The target is an alpha/beta hydrolase from Bacillales.

Target sequence: MVRIVQPKPLYLKGKSKAVLLLHSFTSTNRDVKKLSQFLNEHEFSCYAPIYKGHGMAPEELAFTGITDWWESVEEGYKFLKNKYSEVAVIGISLGGIFALNVGQCLST

Starting binder: MSEEERERIDEAIERYREELKRTDDPRERERILSEIARLLARGEIRTMEQYLRLKRENPYIDNYAFIVIYDENDRAKDARAVYLGGSQ

Backbone model:
């Protein structure tokens, strides 16, 4: 295999509770896959976006910036908020910054 | 948020930063980082700057996840840090 396949957001449907899982800079949502599966086994719905440019060739990451990555986070949060009134957000490293700020994207 | 309230939040964060300097216990760090997370989750423009300062001063923070619970109005009703280093 000589070609990198672009990773996709991870969505595991559960029941009444929702979790957005945010991976760290330069990694992918693979970093939160086991946690997502664990939470889903306990009936949480889980969504783990992958930031634009991540999981691809290094050149693609270099042409992205924090606003591109933030857009992936906003889309994931809005997706879950469309289905659930309460959403937990878990973030590692850079994901922690996004977790602390993402509610502002819909707060008016 | 008023400038006065912002100053009070900044002062509280500073006190917790000083407390972090006096502990190496992951459970105490978890408690203190959880208090800081609650202050940061109040939606401040300076949240990124404050987090980056905290990370620079305390590199072990990468071993913690931050968890924020958002209510139906997209407001943080809880925030905490959880230690990730546990095979224990």

All structures here are predicted, and the effect of each mutation is inferred from those predictions rather than measured.

The starting binder serves as the working design, against which variants are compared. For Val68→Lys with Tyr70→Trp, predicted binding to the target is far lower. Both positions lie on the binder's first strand, which pairs with a target strand. Val68 rests against target Ala99 and Leu100, and Tyr70 against Tyr77, Val89, Val102 and Gly103. The variant cannot be placed reliably on the target. Burying a charged lysine among nonpolar groups is a plausible cause, although this pair cannot separate the two mutations. Neither is kept.

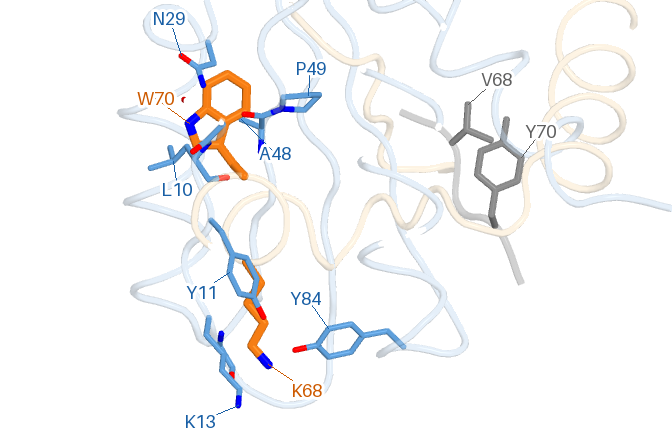
Val68→Lys and Tyr70→Trp, laid onto the earlier pose, with old side chains in gray, new ones in orange and target residues, including Lys8, Pro9, Leu10 and Tyr11, in blue. The close-ups each come from a single predicted structure, whose polar contacts are dashed; the discussion ignores those that don't recur across predictions.

The Thr47→Leu form of the binder is predicted to grip the target less tightly. Thr47, in the binder's third helix, touches target Asn101, whereas leucine finds no lasting partner. A small polar side chain may suit this polar neighbor better than a larger hydrocarbon. Threonine stays.

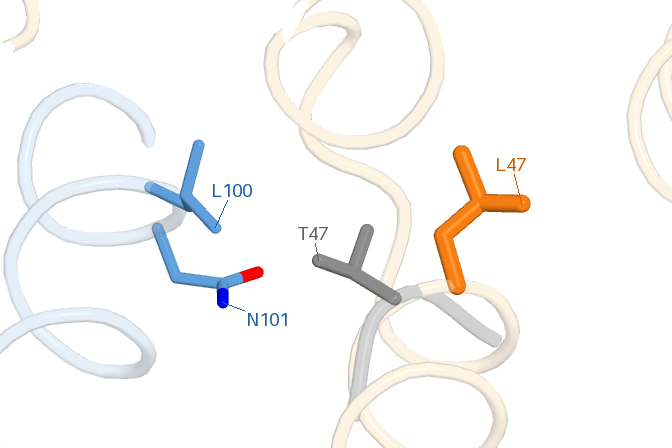
Thr47→Leu with target Leu100 and Asn101.

Introducing Tyr70→Met and Asp74→Trp lowers the binder's predicted affinity. Methionine preserves the backbone pairing with target Val87 but loses the tyrosine's contacts with Tyr77 and Gly103 and its hydrogen bonds to the Ala99 and Leu100 backbone. In the following binder loop, Asp74 hydrogen-bonds to target Tyr77 and forms a salt bridge with Lys81; tryptophan lies against both but makes neither bond. Either loss of polar anchoring could be responsible, and both mutations are dropped.

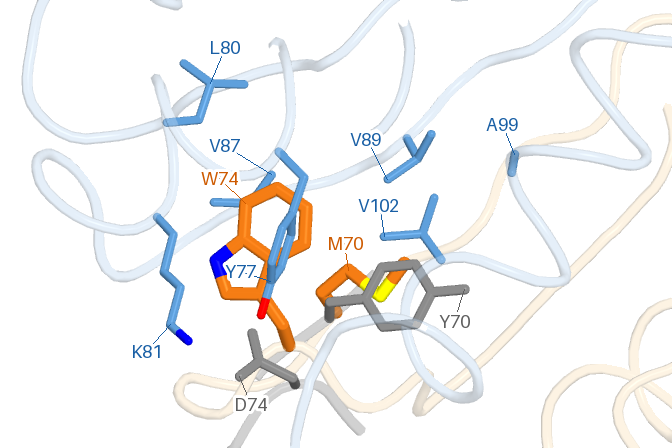
Tyr70→Met and Asp74→Trp with target Tyr77, Lys81, Val87, Val89 and Val102.

For Phe66→Tyr with Asp74→Glu, computed binding is much weaker. On the binder's first strand, tyrosine reproduces the phenylalanine's backbone bond to target Gly91 and its contact with Gly96. Glutamate retains the aspartate's charge, yet loses the Lys81 salt bridge and the Tyr77 hydrogen bond, merely touching Tyr77. Its extra methylene may misplace the carboxylate, though the new hydroxyl at position 66 could also be costly. The working design is unchanged.

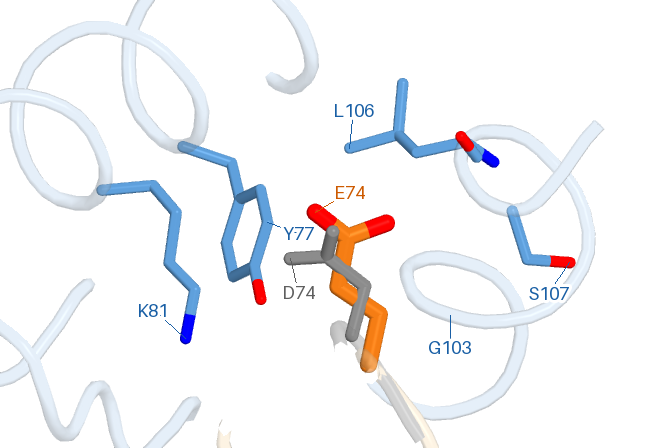
Asp74→Glu with target Tyr77, Lys81, Gly103 and Leu106.

The form carrying Asp74→Asn and Gly86→Pro is expected to hold the target more tightly. Asparagine, nearly the same shape as aspartate, keeps the hydrogen bond to target Tyr77. It gives up the Lys81 salt bridge, but its amide can donate a hydrogen bond, and it forms one with the Leu106 backbone. Binder position 86, in a loop near the C-terminus, has no persistent target contact as either residue, though proline may stiffen the chain. The gain belongs to the pair, which becomes part of the working design.

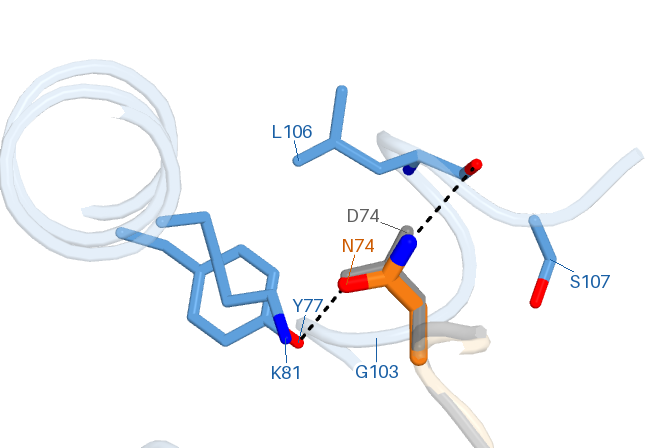
Asp74→Asn with target Tyr77, Lys81, Leu106 and Ser107.

Introducing Lys55→Tyr raises the binder's predicted affinity. Lysine, on the third helix, offers a hydrogen bond to target Ser93. Tyrosine instead lays its ring against Ser93, Leu94 and Ile97, probably a better match for this largely nonpolar patch. Nearby contacts rearrange: binder Met48 reaches target Trp70 and Phe98, while binder Leu40 and Thr47 lose their partners. Tyr55 is carried forward.

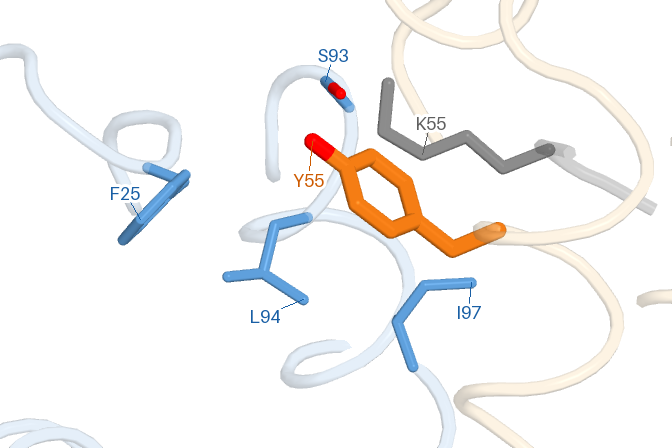
Lys55→Tyr with target Phe25, Ser93, Leu94 and Ile97.

For Gln50→Leu with Asn74→Asp, predicted binding is about steady. Position 50, in the binder's third helix, makes no regular contact before or after. Aspartate restores the salt bridge to target Lys81 and keeps the Tyr77 hydrogen bond, while losing the bond to the Leu106 backbone. Both short polar residues appear acceptable, which cautions against crediting the earlier gain to asparagine alone. The working design retains Gln50 and Asn74.

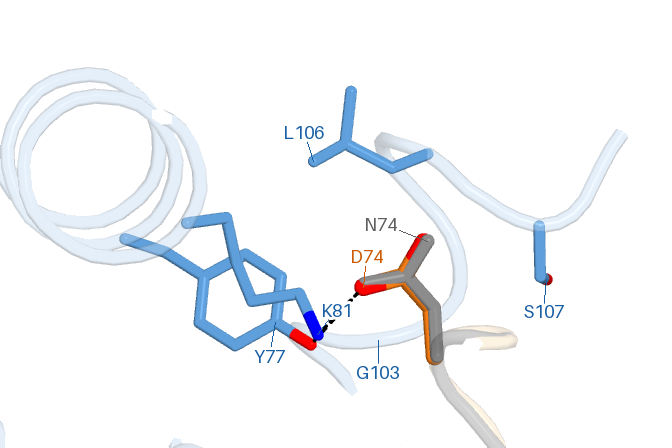
Asn74→Asp with target Tyr77, Lys81, Leu106 and Ser107.

The Ile61→Val form is predicted to grip the target far less tightly. Ile61, in the binder's fourth helix, sits against target Ser93; valine, one methylene smaller, only grazes it, and binder Tyr55 also loses touch with Ser93. These small changes hardly explain so large a drop. Isoleucine may additionally support the binder's own fold, and it is retained.

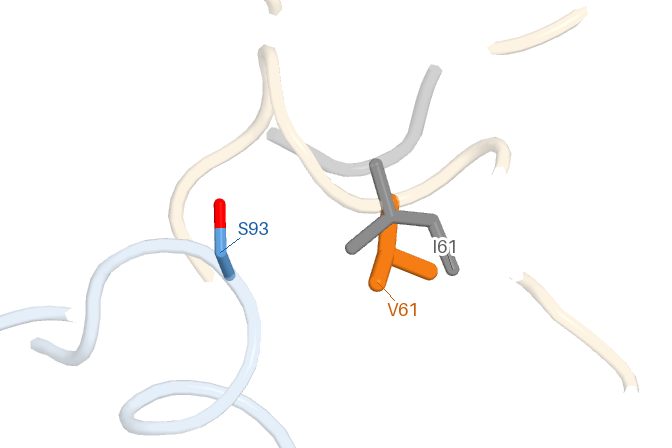
Ile61→Val with target Ser93.

Introducing Asn74→Ile reduces the computed affinity. Isoleucine fits against target Tyr77, Val102, Leu106 and Ser107, but its side chain cannot replace the asparagine's hydrogen bonds to Tyr77, Lys81 and the Leu106 backbone. Together with the other substitutions here, this suggests that the loop position needs a short side chain capable of polar bonds. Asparagine stays.

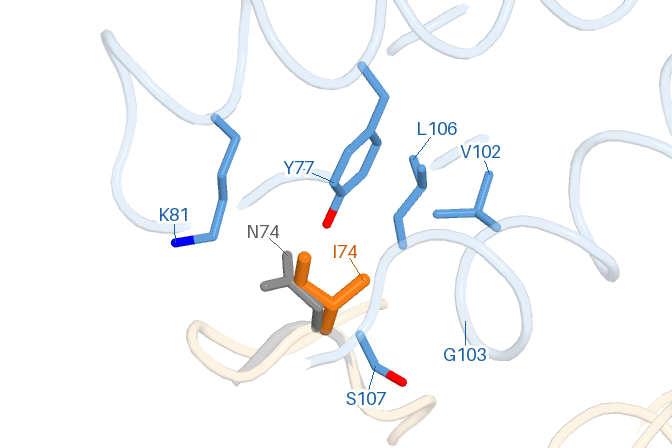
Asn74→Ile with target Tyr77, Lys81, Val102 and Leu106.

For Tyr70→Trp alone, predicted binding is essentially unchanged. The larger ring keeps the strand pairing and the tyrosine's nonpolar contacts, and extends to target Leu100 and Asn101. It hydrogen-bonds to the Ala99 backbone but loses the bonds to Leu100 and Gly103, so the changes may cancel. This tolerance points to Val68→Lys as the likelier problem in the first variant. The working design keeps tyrosine.

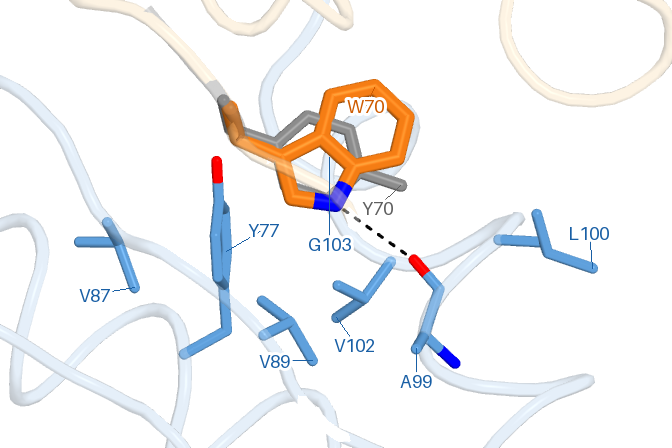
Tyr70→Trp with target Tyr77, Val89, Ala99, Leu100 and Val102.

The Leu52→Phe form is expected to hold the target about as tightly. Leucine, on the binder's third helix, touches target Ile66, and phenylalanine also reaches Phe25, Leu94 and Ile97. Meanwhile binder Met48, Tyr51 and Tyr55 lose contact with target Phe98, Asn101 and Ser93, respectively. The ring seems to redistribute the packing without improving it, and is not adopted.

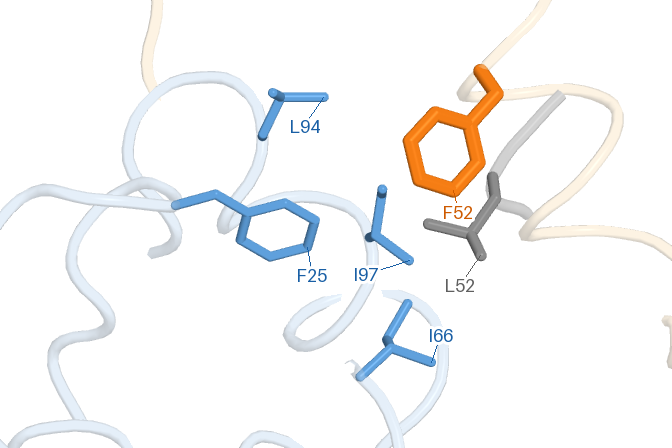
Leu52→Phe with target Phe25, Ile66, Leu94 and Ile97.

Introducing Ala37→Gly and Tyr51→Trp lowers predicted affinity. Position 37, in the binder's second helix, only brushes target Leu100 as either residue, but glycine tends to destabilize helices. On the third helix, tryptophan keeps the tyrosine's contacts with target Ile97 and Leu100 while losing Asn101 and the hydrogen bond to Gln104. A looser helix or an oversized ring could account for the decline. Both are discarded.

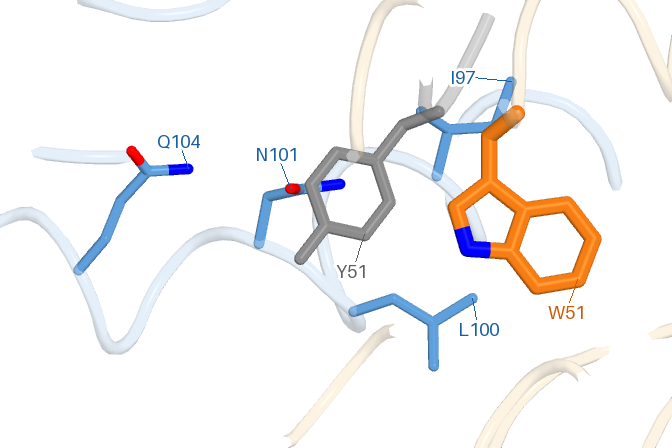
Tyr51→Trp with target Ile97, Leu100, Asn101 and Gln104.

For Glu44→Gly with Tyr51→Phe, modelled binding is higher. Position 44, in a binder loop, stays at the fringe, skimming target Gln104 before and Asn101 after. Phenylalanine gives up the Gln104 hydrogen bond and settles against Ser93, Leu94 and Gly96 as well as Ile97 and Leu100. Binder Met48 and Leu52 now meet Ile97, and Leu40 regains Leu100. Removing the hydroxyl may free the ring for a more nonpolar site, and glycine may help the helix shift, but their contributions cannot be separated. Both enter the working design.

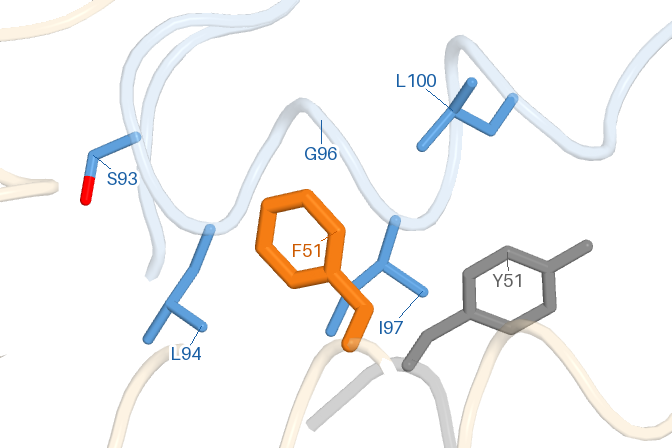
Tyr51→Phe, with the old binder laid onto the new pose, beside target Ser93, Leu94, Gly96, Ile97 and Leu100.

The form with Tyr55→Phe and Ala65→Leu is predicted to grip the target less tightly. Phe55 touches target Leu94 just as tyrosine does. On the binder's first strand, Leu65 adds target Ile90 to the alanine's contact with Ile92, while binder Phe51 slips away from Ser93. The contacts offer no clear explanation, although added bulk could strain the paired strands. Neither mutation is kept.

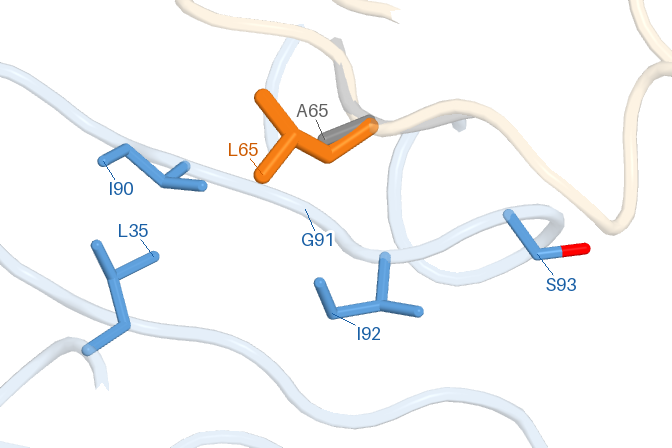
Ala65→Leu with target Leu35, Ile90 and Ile92.

Introducing Ala65→Leu with Ala79→Trp decreases the expected affinity. Leucine here reaches target Leu35 and Ile90 in addition to Ile92. Position 79, on the binder's second strand, goes from no stable contact to a glancing one with target Leu100. Leu65 is common to two weaker variants, which casts suspicion on it without isolating it. Both alanines stay.

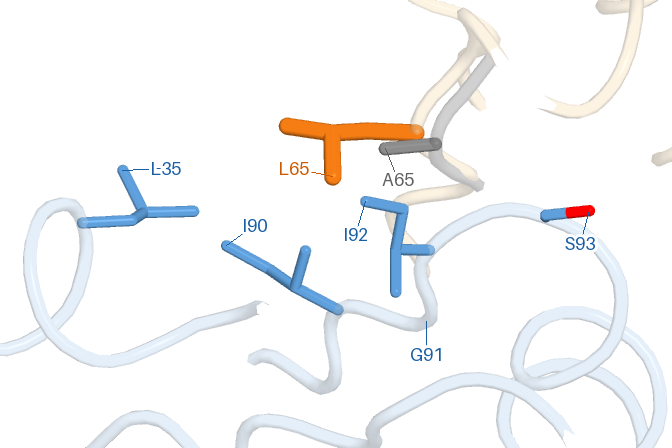
Ala65→Leu with target Leu35, Ile90, Gly91 and Ile92.

For Leu40→Gln with Ile61→Phe, predicted binding is lower. Glutamine, on the binder's second helix, still meets target Leu100, but sets a polar amide against hydrocarbon. Phe61 engages target Ser93 and Ile97, where isoleucine now only grazes Ser93, and binder Phe51 loses Ser93, Leu94 and Gly96. The two rings may compete for the same space. The working design stands.

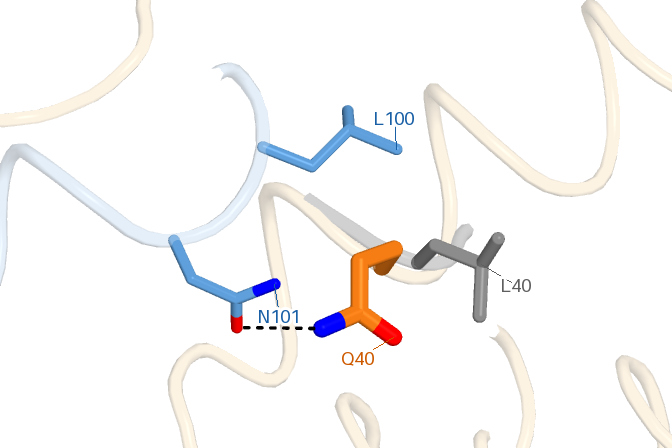
Leu40→Gln with target Leu100 and Asn101.

The form carrying Leu40→His and Leu52→Val is predicted to hold the target much more loosely. Histidine remains beside target Leu100, again making that contact more polar. Valine, shorter and less favorable in a helix, touches target Ile66 instead of Ile97. Binder Met48 also leaves Ile97, and Phe51 shifts from Ser93 and Gly96 toward Phe98. The nonpolar cluster appears disturbed, by either mutation or both, and the leucines are retained.

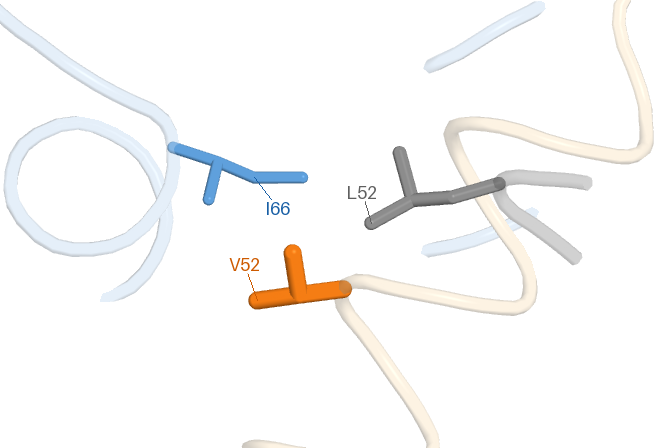
Leu52→Val, with the old binder laid onto the new pose, beside target Ile66.

Introducing Tyr70→Trp into the current working design leaves its predicted affinity about the same. As before, tryptophan adds contact with target Leu100 and Asn101 and keeps the hydrogen bond to the Ala99 backbone, while losing that to Leu100. The site seems to accept either large aromatic residue with a hydrogen-bond donor. Tyrosine stays.

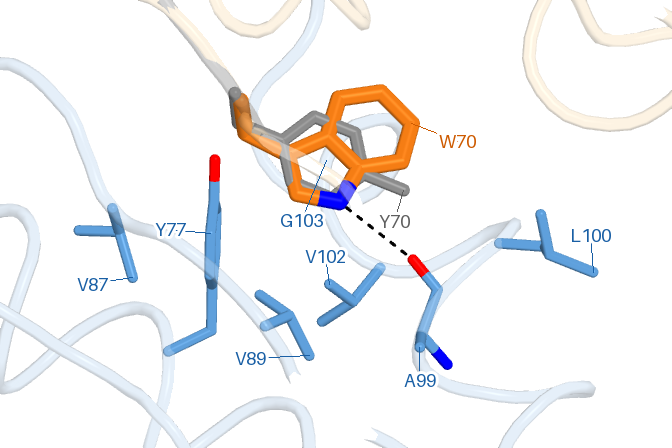
Tyr70→Trp with target Tyr77, Val89, Ala99, Leu100 and Gly103.

For Ala65→Met with Phe66→Arg, computed binding is far lower. Methionine contacts target Ile90 in place of Ile92. Arginine preserves the backbone bond to Gly91 but brings a charge beside Gly96 and Leu100, with no acidic partner among its contacts. Binder Phe51 is also displaced from target Ser93 and Leu94. Poorly solvated charge and crowding are both plausible causes, and neither mutation is adopted.

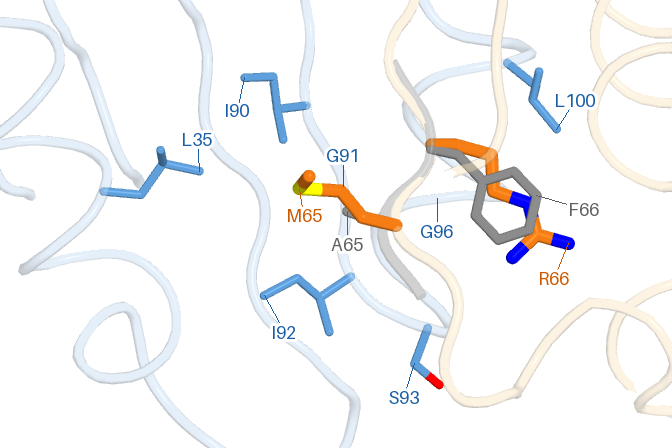
Phe66→Arg and Ala65→Met with target Ile90, Gly91, Ile92, Gly96 and Leu100.

The best design carries Glu44→Gly, Tyr51→Phe, Lys55→Tyr, Asp74→Asn and Gly86→Pro. Its interface is modelled with confidence, and it is predicted to bind far better than the starting binder.

Final binder: MSEEERERIDEAIERYREELKRTDDPRERERILSEIARLLARGGIRTMEQFLRLYRENPYIDNYAFIVIYDENNRAKDARAVYLGPSQ

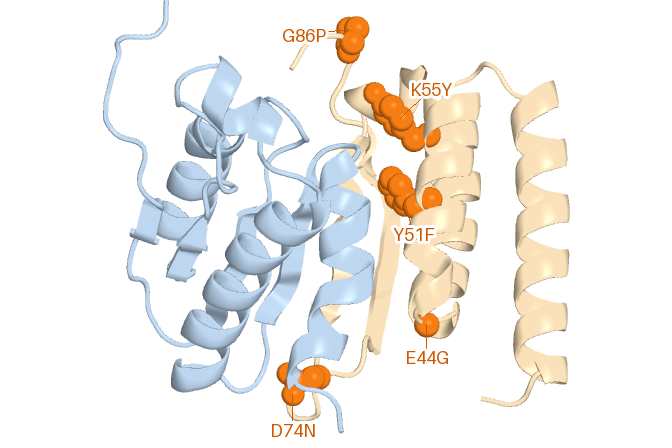
The final complex, with the target in pale blue, the binder in pale orange and the side chains that differ from the start as orange spheres.

The predictions favor a binder that pairs a strand with the target's Val87–Ile92 strand, through backbone hydrogen bonds from binder Tyr64, Phe66, Val68 and Tyr70. Along it they favor alanine at 65, uncharged nonpolar residues at 66 and 68, and tyrosine or tryptophan at 70. Variants with more bulk at 65, or added polarity at 66 or 68, all fare worse, though each carries a second mutation.

Over target Leu94, Gly96, Ile97 and Leu100, the predictions favor nonpolar cover from binder Leu40, Met48, Phe51, Leu52 and Tyr55, with isoleucine at 61 supporting the region near Ser93. Tyrosine in place of lysine at 55 is the one gain traced to a single mutation. At the edges, short polar side chains are preferred: threonine at 47 beside target Asn101, and asparagine or aspartate at 74 beside Tyr77 and Lys81. The changes to avoid are charge within the nonpolar face, hydrocarbons at these polar edge positions and trimming Ile61. Larger side chains that simply touch more of the target do not reliably improve predicted binding.